# Side-chain variants of a nanobody against a bacterial YCII-related protein

A surface that mixes exposed leucines with charged and polar side chains poses a chemical problem: a binder has to cover the oily patches without stranding charges away from water. The site considered here, on a bacterial YCII-related domain-containing protein, is such a surface, made largely of helical residues and a neighbouring loop. The binder is a nanobody (VHH).

Target sequence: MSKKYVMWGSYCDQVLEKRTPHRQDHLDNLQALKNNGQLITIGPTQNLQKVFAVYVADTEAEARSLIEADPYWQHQIWTEYEIYEWVQVF

Starting nanobody: QVQLVESGGGLVQAGGSLRLSCAASGFTISHFMMAWFRRAPGKEREFVAAIVGKGDYAFYTDSVKGRFTISRDHAKNTVSLQMNSLRPEDTAVYYCATELSAQLKDYWGQGTRVTVSA

This is the structural model for those sequences.
């Protein structure tokens, strides 16, 4: 585990409706990433507009690959994101 | 064990009202999203309403806005759906659901039937 990457992403509108058929596949993907040490944390903002996550990868390209393999990206539940290499202080 | 038990379904005439209740056990609802979904005969389960966080942000599908109100009682560990101005197209089995995000798992109740007659 070499570097940490913050994802700051956007949900589609009507996310609770649109995510429903993809929710279980998304949770399964998150569990796999967590088990592999590739995901530290993830969650939505309370208004359900944004997602914050921290991925573990060797490069930004690898972190982008982890994000974009998620069913939520593949089915446009996540519509855009920013990514930043992160220095954890505590 | 996480359990969700719905109640309050029944038969009602169009224009009438029902109040559904969901009793939660095995966890405290104050910190999680609680939601109502419904499944009409021959259709897939669809989102109805959700309530999020301690500030109780509420979300509704368009077809129920202004008619349905989701609320929760933190002391009783229950979530409710007040359904007013009911229409025949609201006929469905209504399910209570929760996301336990730390466990990466959704939990569902058994459902309560609502029938709205013309």
């Amino acid at each position: 585990m070499s570097k940490k990457y913050v994802m700051w992403g956007s949900y589609c509108d009507q996310v609770l409706e649109k995510r429903t058929p993809h929710r279980q596949d998304h949770l399964d993907n998150l569990q796999a990433l967590k088990n592999n040490g590739q995901l530290i944390t993830i969650g939505p903002t309370q208004n359900l507009q944004k997602v914050f996550a921290v991925y573990v990868a060797d490069t930004e390209a690898e972190a982008r690959s982890l994000i974009e393999a998620d069913p939520y990206w593949q089915h446009q539940i996540w519509t855009e994101y920013e990514i930043y290499e992160w220095v954890q202080v505590f | 064990q996480v359990q969700l038990v719905e109640s309050g379904g029944g038969l009602v005439q169009a224009g009438g009202s029902l109040r559904l209740s969901c009793a939660a056990s095995g966890f405290t609802i104050s910190h999680f999203m609680m939601a109502w979904f419904r499944r009409a005969p021959g259709k897939e389960r669809e989102f109805v309403a959700a309530i999020v966080g301690k500030g109780d942000y509420a979300f509704y599908t368009d077809s129920v806005k202004g008619r349905f109100t989701i609320s929760r009682d933190h002391a009783k560990n229950t979530v409710s759906l007040q359904m007013n101005s009911l229409r025949p197209e609201d006929t469905a089995v209504y399910y209570c659901a929760t996301e336990l995000s730390a466990q990466l798992k959704d939990y569902w109740g058994q459902g309560t039937r609502v029938t709205v007659s013309a």

Residues are numbered sequentially along each chain, not by an antibody scheme. All structures and outcomes here are computed predictions, and none has been checked by experiment.

At the start, the binder's Met33, Phe47 and Phe59 gather around target Leu16, while Val52, Tyr57 and Phe59 of CDR2 meet the target loop from Gln46 to Leu48. In the framework, Phe37 rests on target Thr20 and Thr61 hydrogen-bonds to target Glu17. In CDR3, Glu99 pairs with target Arg19 and Arg23, Asp106 also pairs with Arg23, and Leu104 lies against target Leu30 and Gln31.

## Phenylalanine 32 to arginine and alanine 102 to glycine

Mutating binder phenylalanine 32 to arginine and alanine 102 to glycine is predicted to improve binding. Position 32 has no lasting target contact in either form, and position 102 only grazes target Lys34. The binder even loses some packing: Tyr57 on target Gln46, Phe59 on Asn47 and Glu99 on Arg23. The contacts do not explain the gain, and neither mutation can be credited alone. Both are carried forward in the best design so far.

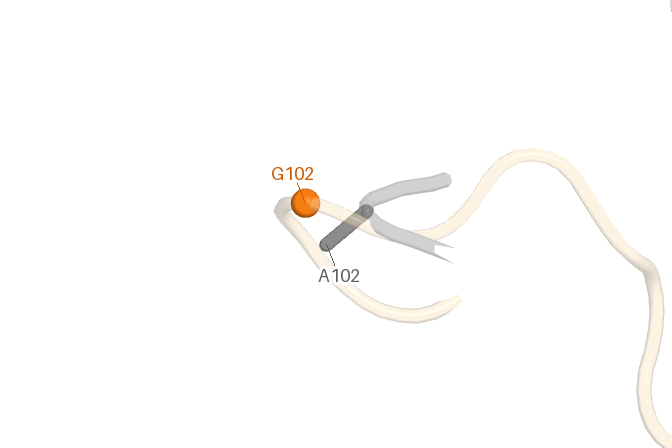
Alanine 102 to glycine, with the old side chain gray and the new orange; target residues, blue in close-ups, are too distant to appear here. Here and below, any dashes link polar atoms that lie close in one sampled model; the text goes by what most predictions agree on, which may be fewer bonds.

## Glutamate 99 to tyrosine

Changing glutamate 99 to tyrosine is predicted to impair binding severely. Glu99 forms a salt bridge with target Arg23, whereas the variant cannot be placed reliably on the target. Loss of the negative charge, the bulk of the ring, or both may be responsible. Glu99 stays.

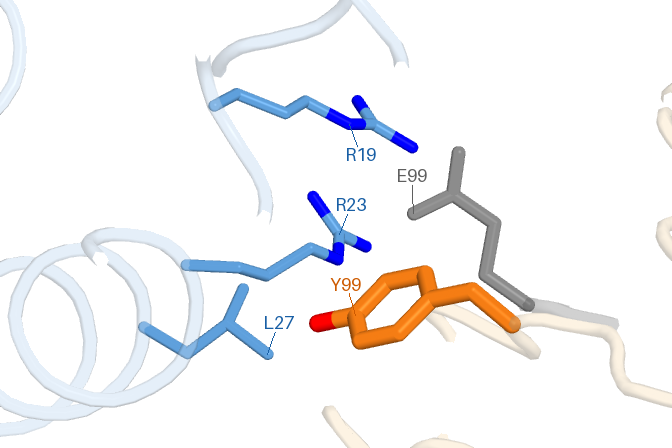
Glutamate 99 to tyrosine, overlaid on the earlier design's pose beside target Arg19, Arg23 and Leu27.

## Leucine 104 to asparagine

Leucine 104 to asparagine is also predicted to impair binding greatly. The leucine sits against target Leu30 and Gln31, and with asparagine no dependable bound arrangement emerges. A polar amide is probably a poor substitute for hydrocarbon on this part of the helix. The mutation is dropped.

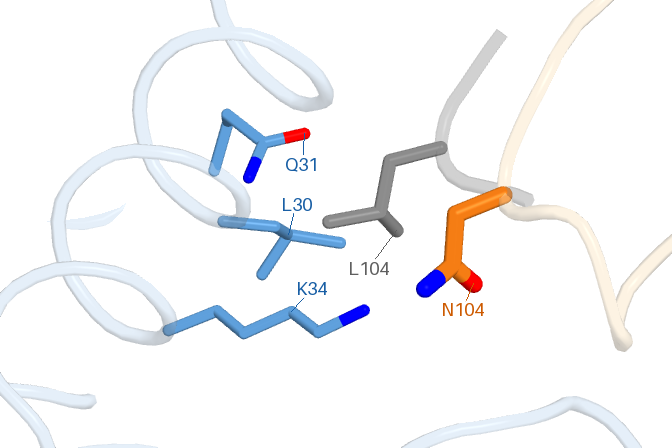
Leucine 104 to asparagine, superimposed on the earlier pose with target Leu30, Gln31 and Lys34.

## Glutamate 99 to aspartate

The mutation of glutamate 99 to aspartate is predicted to impair binding. Both acids form a salt bridge with target Arg23, so the contact alone does not account for the difference. Aspartate is one methylene shorter and may reach the arginine with less favorable geometry. The best design so far keeps glutamate.

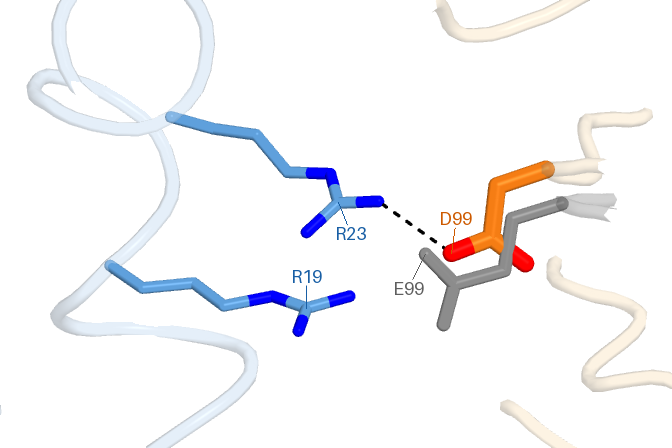
Glutamate 99 to aspartate, with target Arg19 and Arg23.

## Valine 52 to isoleucine

Valine 52 to isoleucine, in CDR2, is predicted to leave binding about the same. Valine touches target Gln46, while isoleucine leans on target Leu48, and binder Tyr57 regains its contact with Gln46. The extra carbon seems to redistribute packing along the loop without a net benefit, and Val52 is retained.

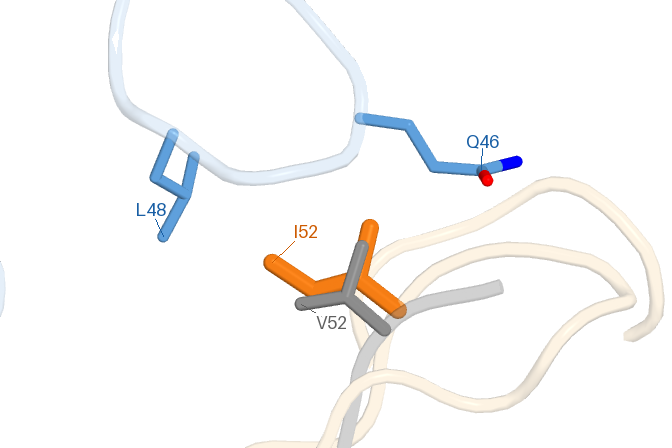
Valine 52 to isoleucine, next to target Gln46 and Leu48.

## Alanine 50 to arginine and phenylalanine 59 to tyrosine

Together, alanine 50 to arginine and phenylalanine 59 to tyrosine are predicted to impair binding sharply. Beforehand, Ala50 just brushes target Leu16, and Phe59 covers Leu16 and Leu48. The variant yields no trustworthy complex. A long, charged arginine could be hard to accommodate beside a leucine, but its effect cannot be separated from that of the new hydroxyl. Neither mutation is kept.

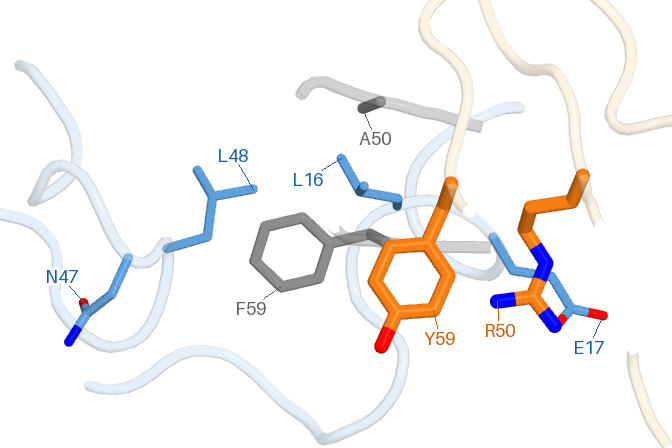
Alanine 50 to arginine and phenylalanine 59 to tyrosine, with target Leu16, Glu17, Asn47 and Leu48.

## Phenylalanine 59 to valine

With phenylalanine 59 to valine, predicted binding is essentially unchanged. The ring's packing against target Leu16 and Leu48 shrinks to a glancing contact with Leu16, and binder Asp62 loses a hydrogen bond to target Gln14. That these losses are tolerated suggests that a visible contact need not contribute much. The variant offers no advantage, so Phe59 remains.

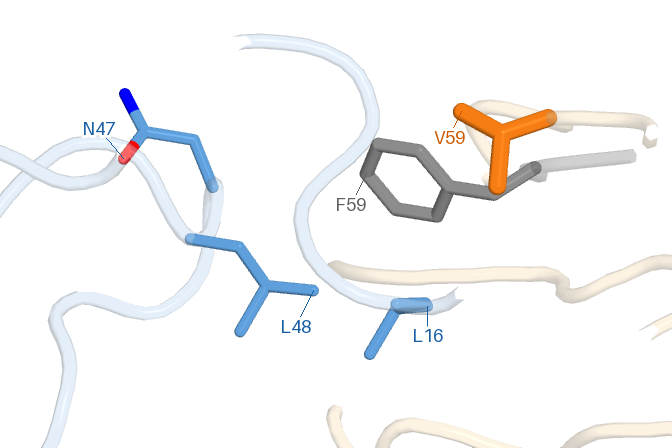
Phenylalanine 59 to valine, near target Leu16, Asn47 and Leu48.

## Leucine 104 to phenylalanine

Mutating leucine 104 to phenylalanine makes little difference to predicted binding. The ring keeps the contacts with target Leu30 and Gln31 and extends to Leu27 and Lys34, while binder Phe59 picks up target Asn47. This patch apparently accepts a larger hydrophobic group, although the wider footprint brings no evident reward. Leucine is kept.

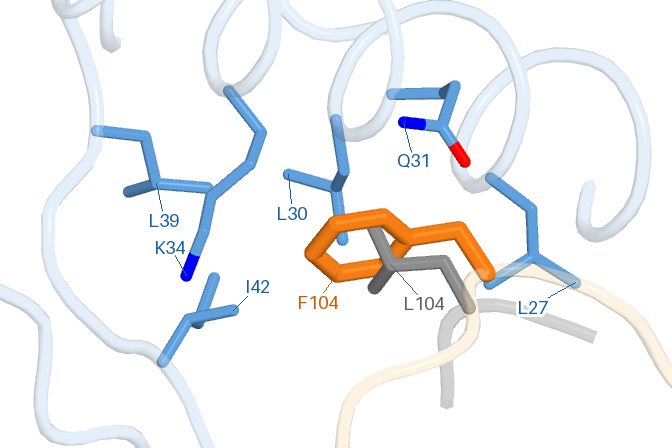
Leucine 104 to phenylalanine, among target residues including Leu27, Leu30, Gln31 and Lys34.

## Alanine 58 to threonine

Alanine 58 to threonine is predicted to improve binding. Neither residue makes a persistent contact with the target, but the adjacent binder Tyr57 now rests against target Gln46. The effect may be indirect: threonine, branched at its beta carbon, favors extended backbone and could help position this stretch of CDR2. The variant becomes the best design so far.

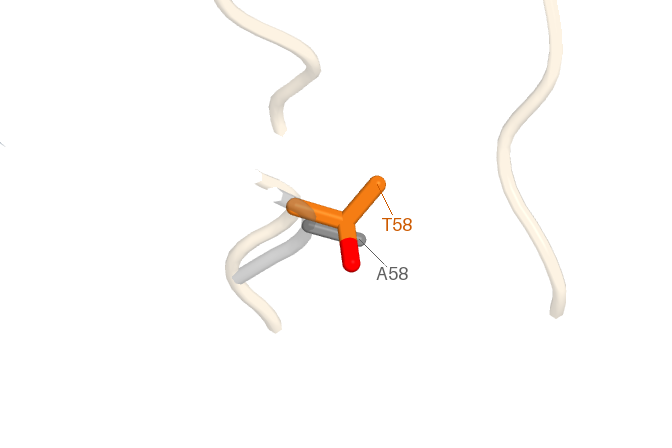
Alanine 58 to threonine, with no target residue near enough to be drawn.

## Leucine 104 to aspartate

Changing leucine 104 to aspartate is predicted to impair binding heavily. Where leucine covers target Leu30 and Gln31, aspartate leaves the binder without a well-defined placement. A carboxylate is costly to strip of water, and a nonpolar neighbour would offer little in return, a reading consistent with the asparagine variant. The mutation is discarded.

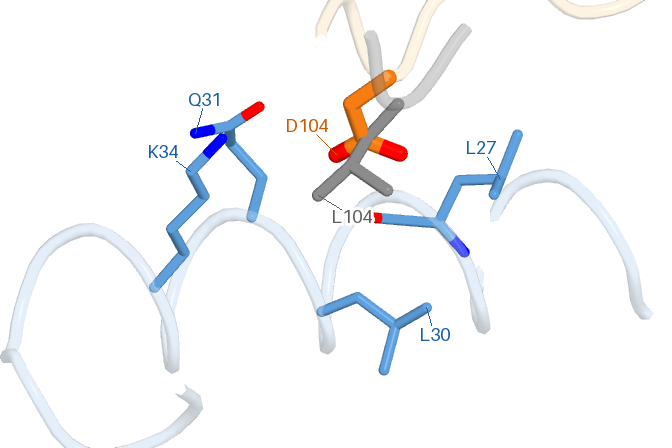
Leucine 104 to aspartate, laid onto the earlier pose with target Leu27, Leu30, Gln31 and Lys34.

## Lysine 105 to phenylalanine

Lysine 105 to phenylalanine, in CDR3, is predicted to impair binding by a wide margin. The lysine only skims target Leu27, yet the variant has no credible docked structure. So slight a contact does not explain the result, though the ring might disturb the loop that presents binder Leu104 and Asp106. Lys105 stays.

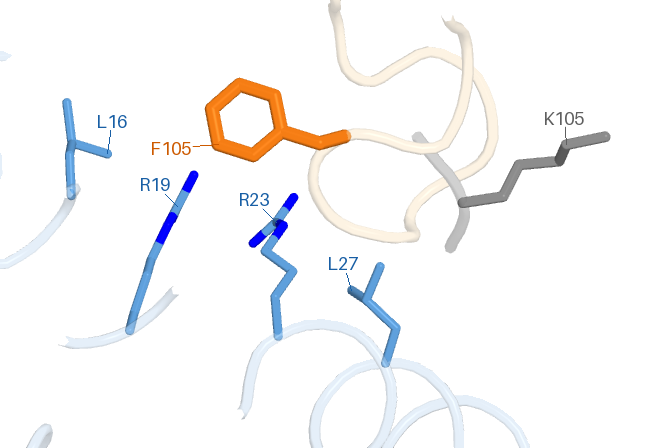
Lysine 105 to phenylalanine, overlaid on the earlier pose with target Leu16, Arg19, Arg23 and Leu27.

## Alanine 50 to valine

The mutation of alanine 50 to valine is predicted to impair binding severely. Alanine lies at the edge of contact with target Leu16, and with valine the binding mode becomes uncertain. Since valine is also nonpolar, lack of room is the likelier cause, which would fit the earlier variant containing arginine here. Ala50 is retained.

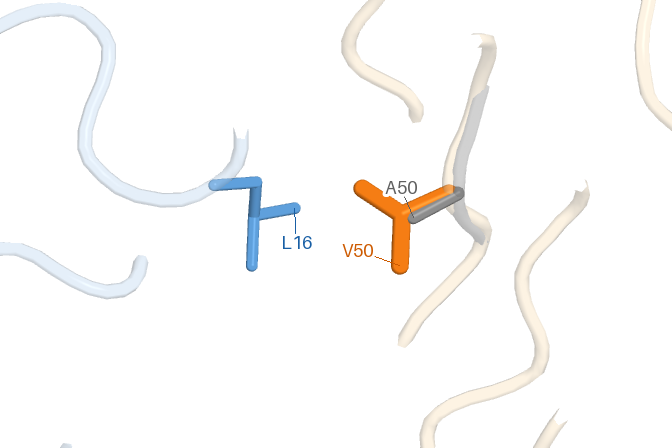
Alanine 50 to valine, superimposed on the earlier pose beside target Leu16.

## Aspartate 106 to valine

Aspartate 106 to valine is predicted to impair binding greatly. The salt bridge to target Arg23 disappears, leaving only a faint touch on target Leu27. Valine can neither balance the arginine's charge nor accept its hydrogen bonds through the side chain, which plausibly accounts for the loss. The variant is set aside.

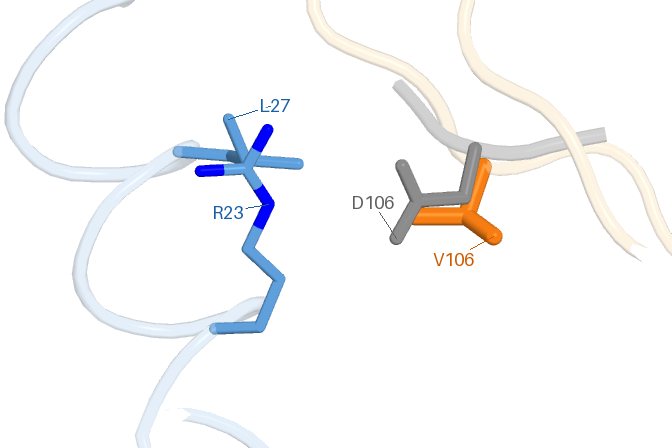
Aspartate 106 to valine, with target Arg23 and Leu27.

## Methionine 33 to tryptophan

In CDR1, methionine 33 to tryptophan is predicted to improve binding. Methionine contacts target Leu16, while the broad, rigid indole spans both Leu16 and Leu48, probably covering this nonpolar patch more fully.

The CDR2 contacts shift too. Binder Val52 moves from target Gln46 to Asn47 and Leu48, binder Tyr57 leaves Gln46 and Asn47, and binder Lys54 gains a backbone hydrogen bond to Gln46. These adjustments may share in the benefit. Trp33 joins Arg32, Thr58 and Gly102 in the best design so far.

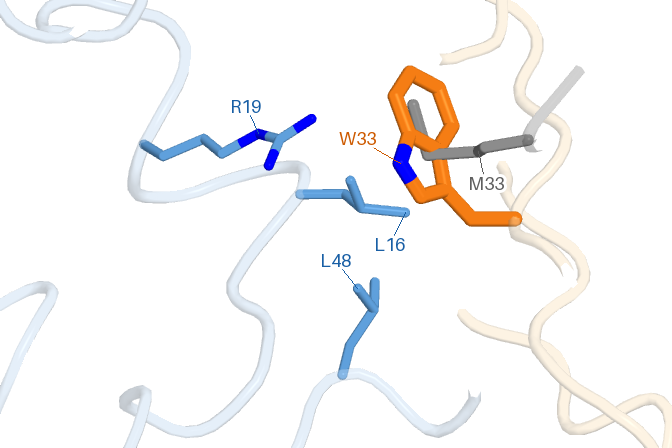
Methionine 33 to tryptophan, with target Leu16, Arg19 and Leu48.

## Leucine 104 to glutamate

Mutating leucine 104 to glutamate is predicted to impair binding sharply. Glutamate trades the packing against target Leu30 and Gln31 for a salt bridge with Lys34, and the backbone hydrogen bond from binder Lys54 to target Gln46 is lost. The new ion pair apparently cannot repay the loss of hydrophobic contact. Leu104 remains.

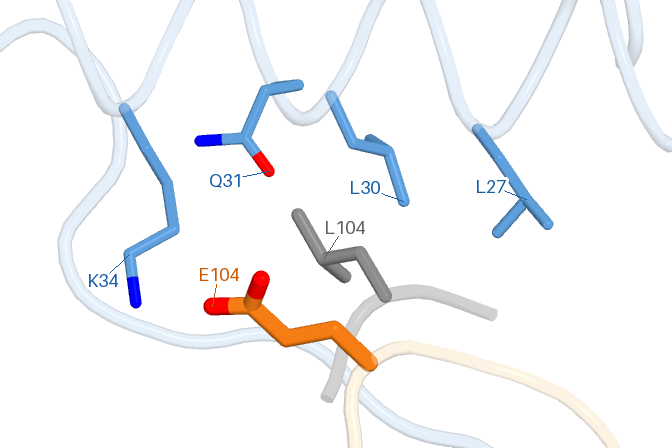
Leucine 104 to glutamate, facing target Leu27, Leu30, Gln31 and Lys34.

## Aspartate 106 to tyrosine

Aspartate 106 to tyrosine is predicted to impair binding heavily. In place of the salt bridge to target Arg23, tyrosine lies against and hydrogen-bonds to both Arg19 and Arg23. Binder Trp33 and Tyr60 gain backbone hydrogen bonds to target Gln46 and Gln14, respectively, and binder Phe59 reaches Gln14. However, binder Leu104 comes away from target Leu30 and Gln31, and binder Lys54 loses its bond to Gln46. The missing charge and leucine packing seem to outweigh the additions, and Asp106 is kept.

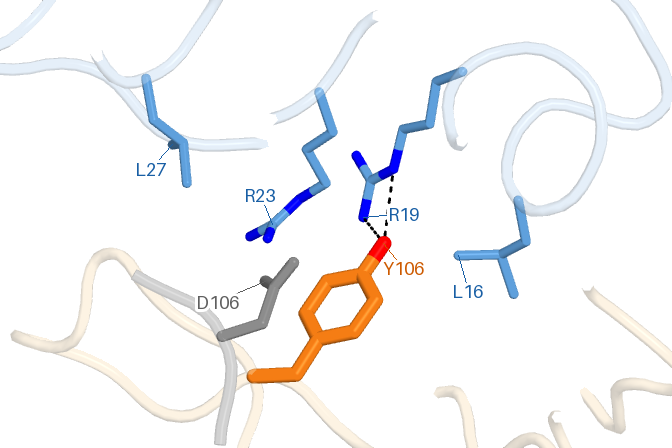
Aspartate 106 to tyrosine, with target Leu16, Arg19, Arg23 and Leu27.

## Aspartate 106 to glutamine

Changing aspartate 106 to glutamine is likewise predicted to impair binding greatly. The acid that pairs with target Arg23 is gone, and no reliable complex is obtained. Glutamine can form hydrogen bonds but is neutral, so polarity alone appears insufficient here. The best design so far is unchanged.

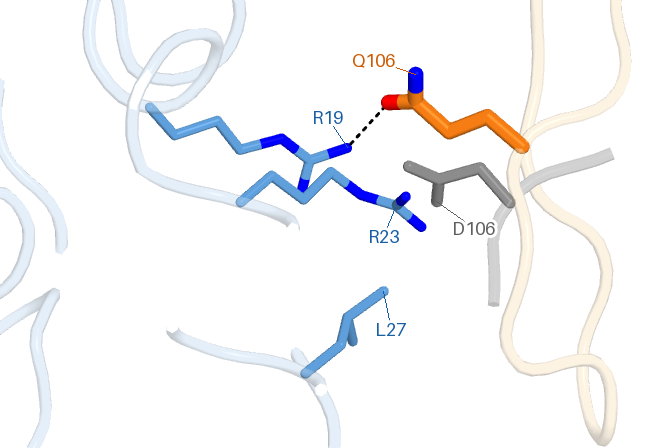
Aspartate 106 to glutamine, near target Arg19, Arg23 and Leu27.

## Valine 52 to isoleucine and aspartate 106 to glutamate

Combining valine 52 to isoleucine with aspartate 106 to glutamate is predicted to impair binding severely. Glu106 keeps the salt bridge to target Arg23, lies against that residue and also pairs with target Arg19, as binder Glu99 now does. Ile52 holds target Asn47 but gives up Leu48, and binder Lys54 loses its backbone bond to target Gln46.

Isoleucine made little difference earlier, which casts suspicion on the longer acid. That comparison predates Thr58 and Trp33, however, so either mutation could be responsible. Neither is carried forward.

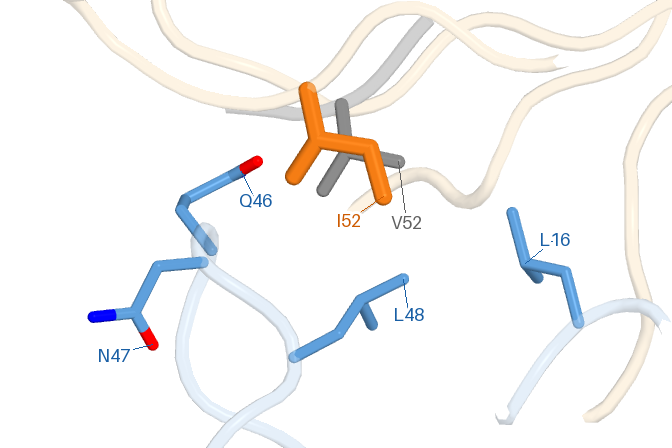
Valine 52 to isoleucine, with target Leu16, Gln46, Asn47 and Leu48.

## Leucine 104 to lysine

Leucine 104 to lysine is predicted to impair binding by a large margin. With the leucine removed from target Leu30 and Gln31, the binder finds no convincing position. Positive, negative and neutral polar side chains all fare badly here while phenylalanine is tolerated, which points to a need for hydrophobicity. Leucine stays.

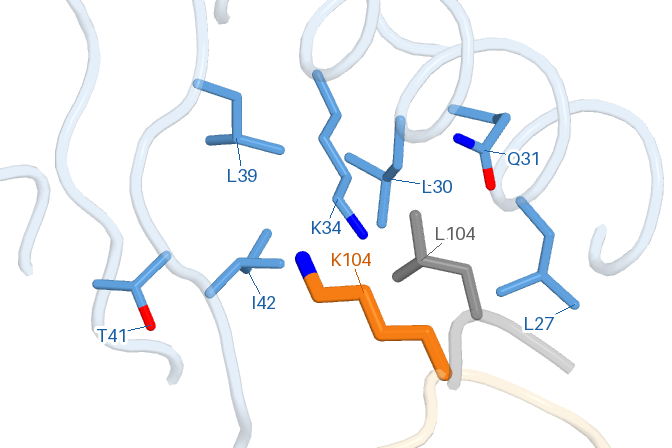
Leucine 104 to lysine, laid onto the earlier pose among target residues including Leu27, Leu30, Gln31 and Lys34.

## The resulting design

The best design overall carries phenylalanine 32 to arginine, methionine 33 to tryptophan, alanine 58 to threonine and alanine 102 to glycine. It is predicted to bind far better than the starting nanobody, and its interface is modelled with confidence.

Final sequence: QVQLVESGGGLVQAGGSLRLSCAASGFTISHRWMAWFRRAPGKEREFVAAIVGKGDYTFYTDSVKGRFTISRDHAKNTVSLQMNSLRPEDTAVYYCATELSGQLKDYWGQGTRVTVSA

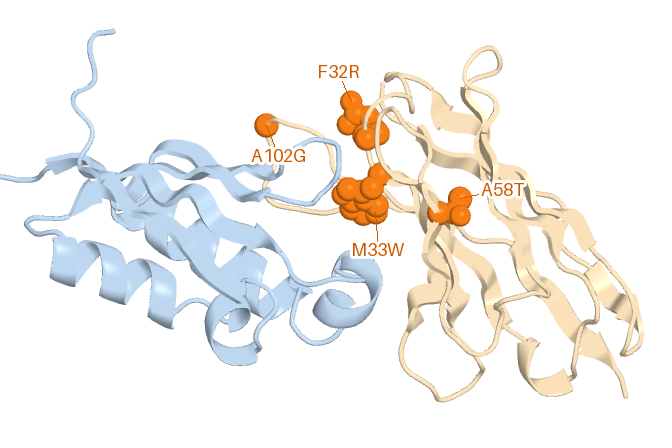
The whole final complex, with the target pale blue, the binder pale orange and the side chains that differ from the start as orange spheres.

## What this target wants from a binder

The predictions favor acidic side chains facing target Arg23, with glutamate at binder position 99 and aspartate at 106. Every neutral replacement tried is strongly disfavored. Length seems to matter too: aspartate does worse at 99, and glutamate may do so at 106, although it appears only alongside another mutation.

They also favor hydrophobic cover for the target's leucines. Binder position 104 takes leucine or phenylalanine against target Leu30 and Gln31, and at position 33 tryptophan, spanning target Leu16 and Leu48, is preferred to methionine. Binder Val52 and the Lys54 backbone engage the target loop from Gln46 to Leu48. In the framework, Phe37 meets target Thr20, Phe47 meets Leu16 and Glu17, and Thr61 hydrogen-bonds to Glu17, though no variant probes these positions. Binder Thr58 and the pair of Arg32 and Gly102 are favored with little or no direct contact.

On these predictions, the changes to avoid in the binder are polar or charged residues at 104, loss of either acid, added bulk at 50 and phenylalanine at 105. Extra contacts are no guarantee of better predicted binding, especially when they come at the expense of the Arg23 salt bridges or the packing against target Leu30.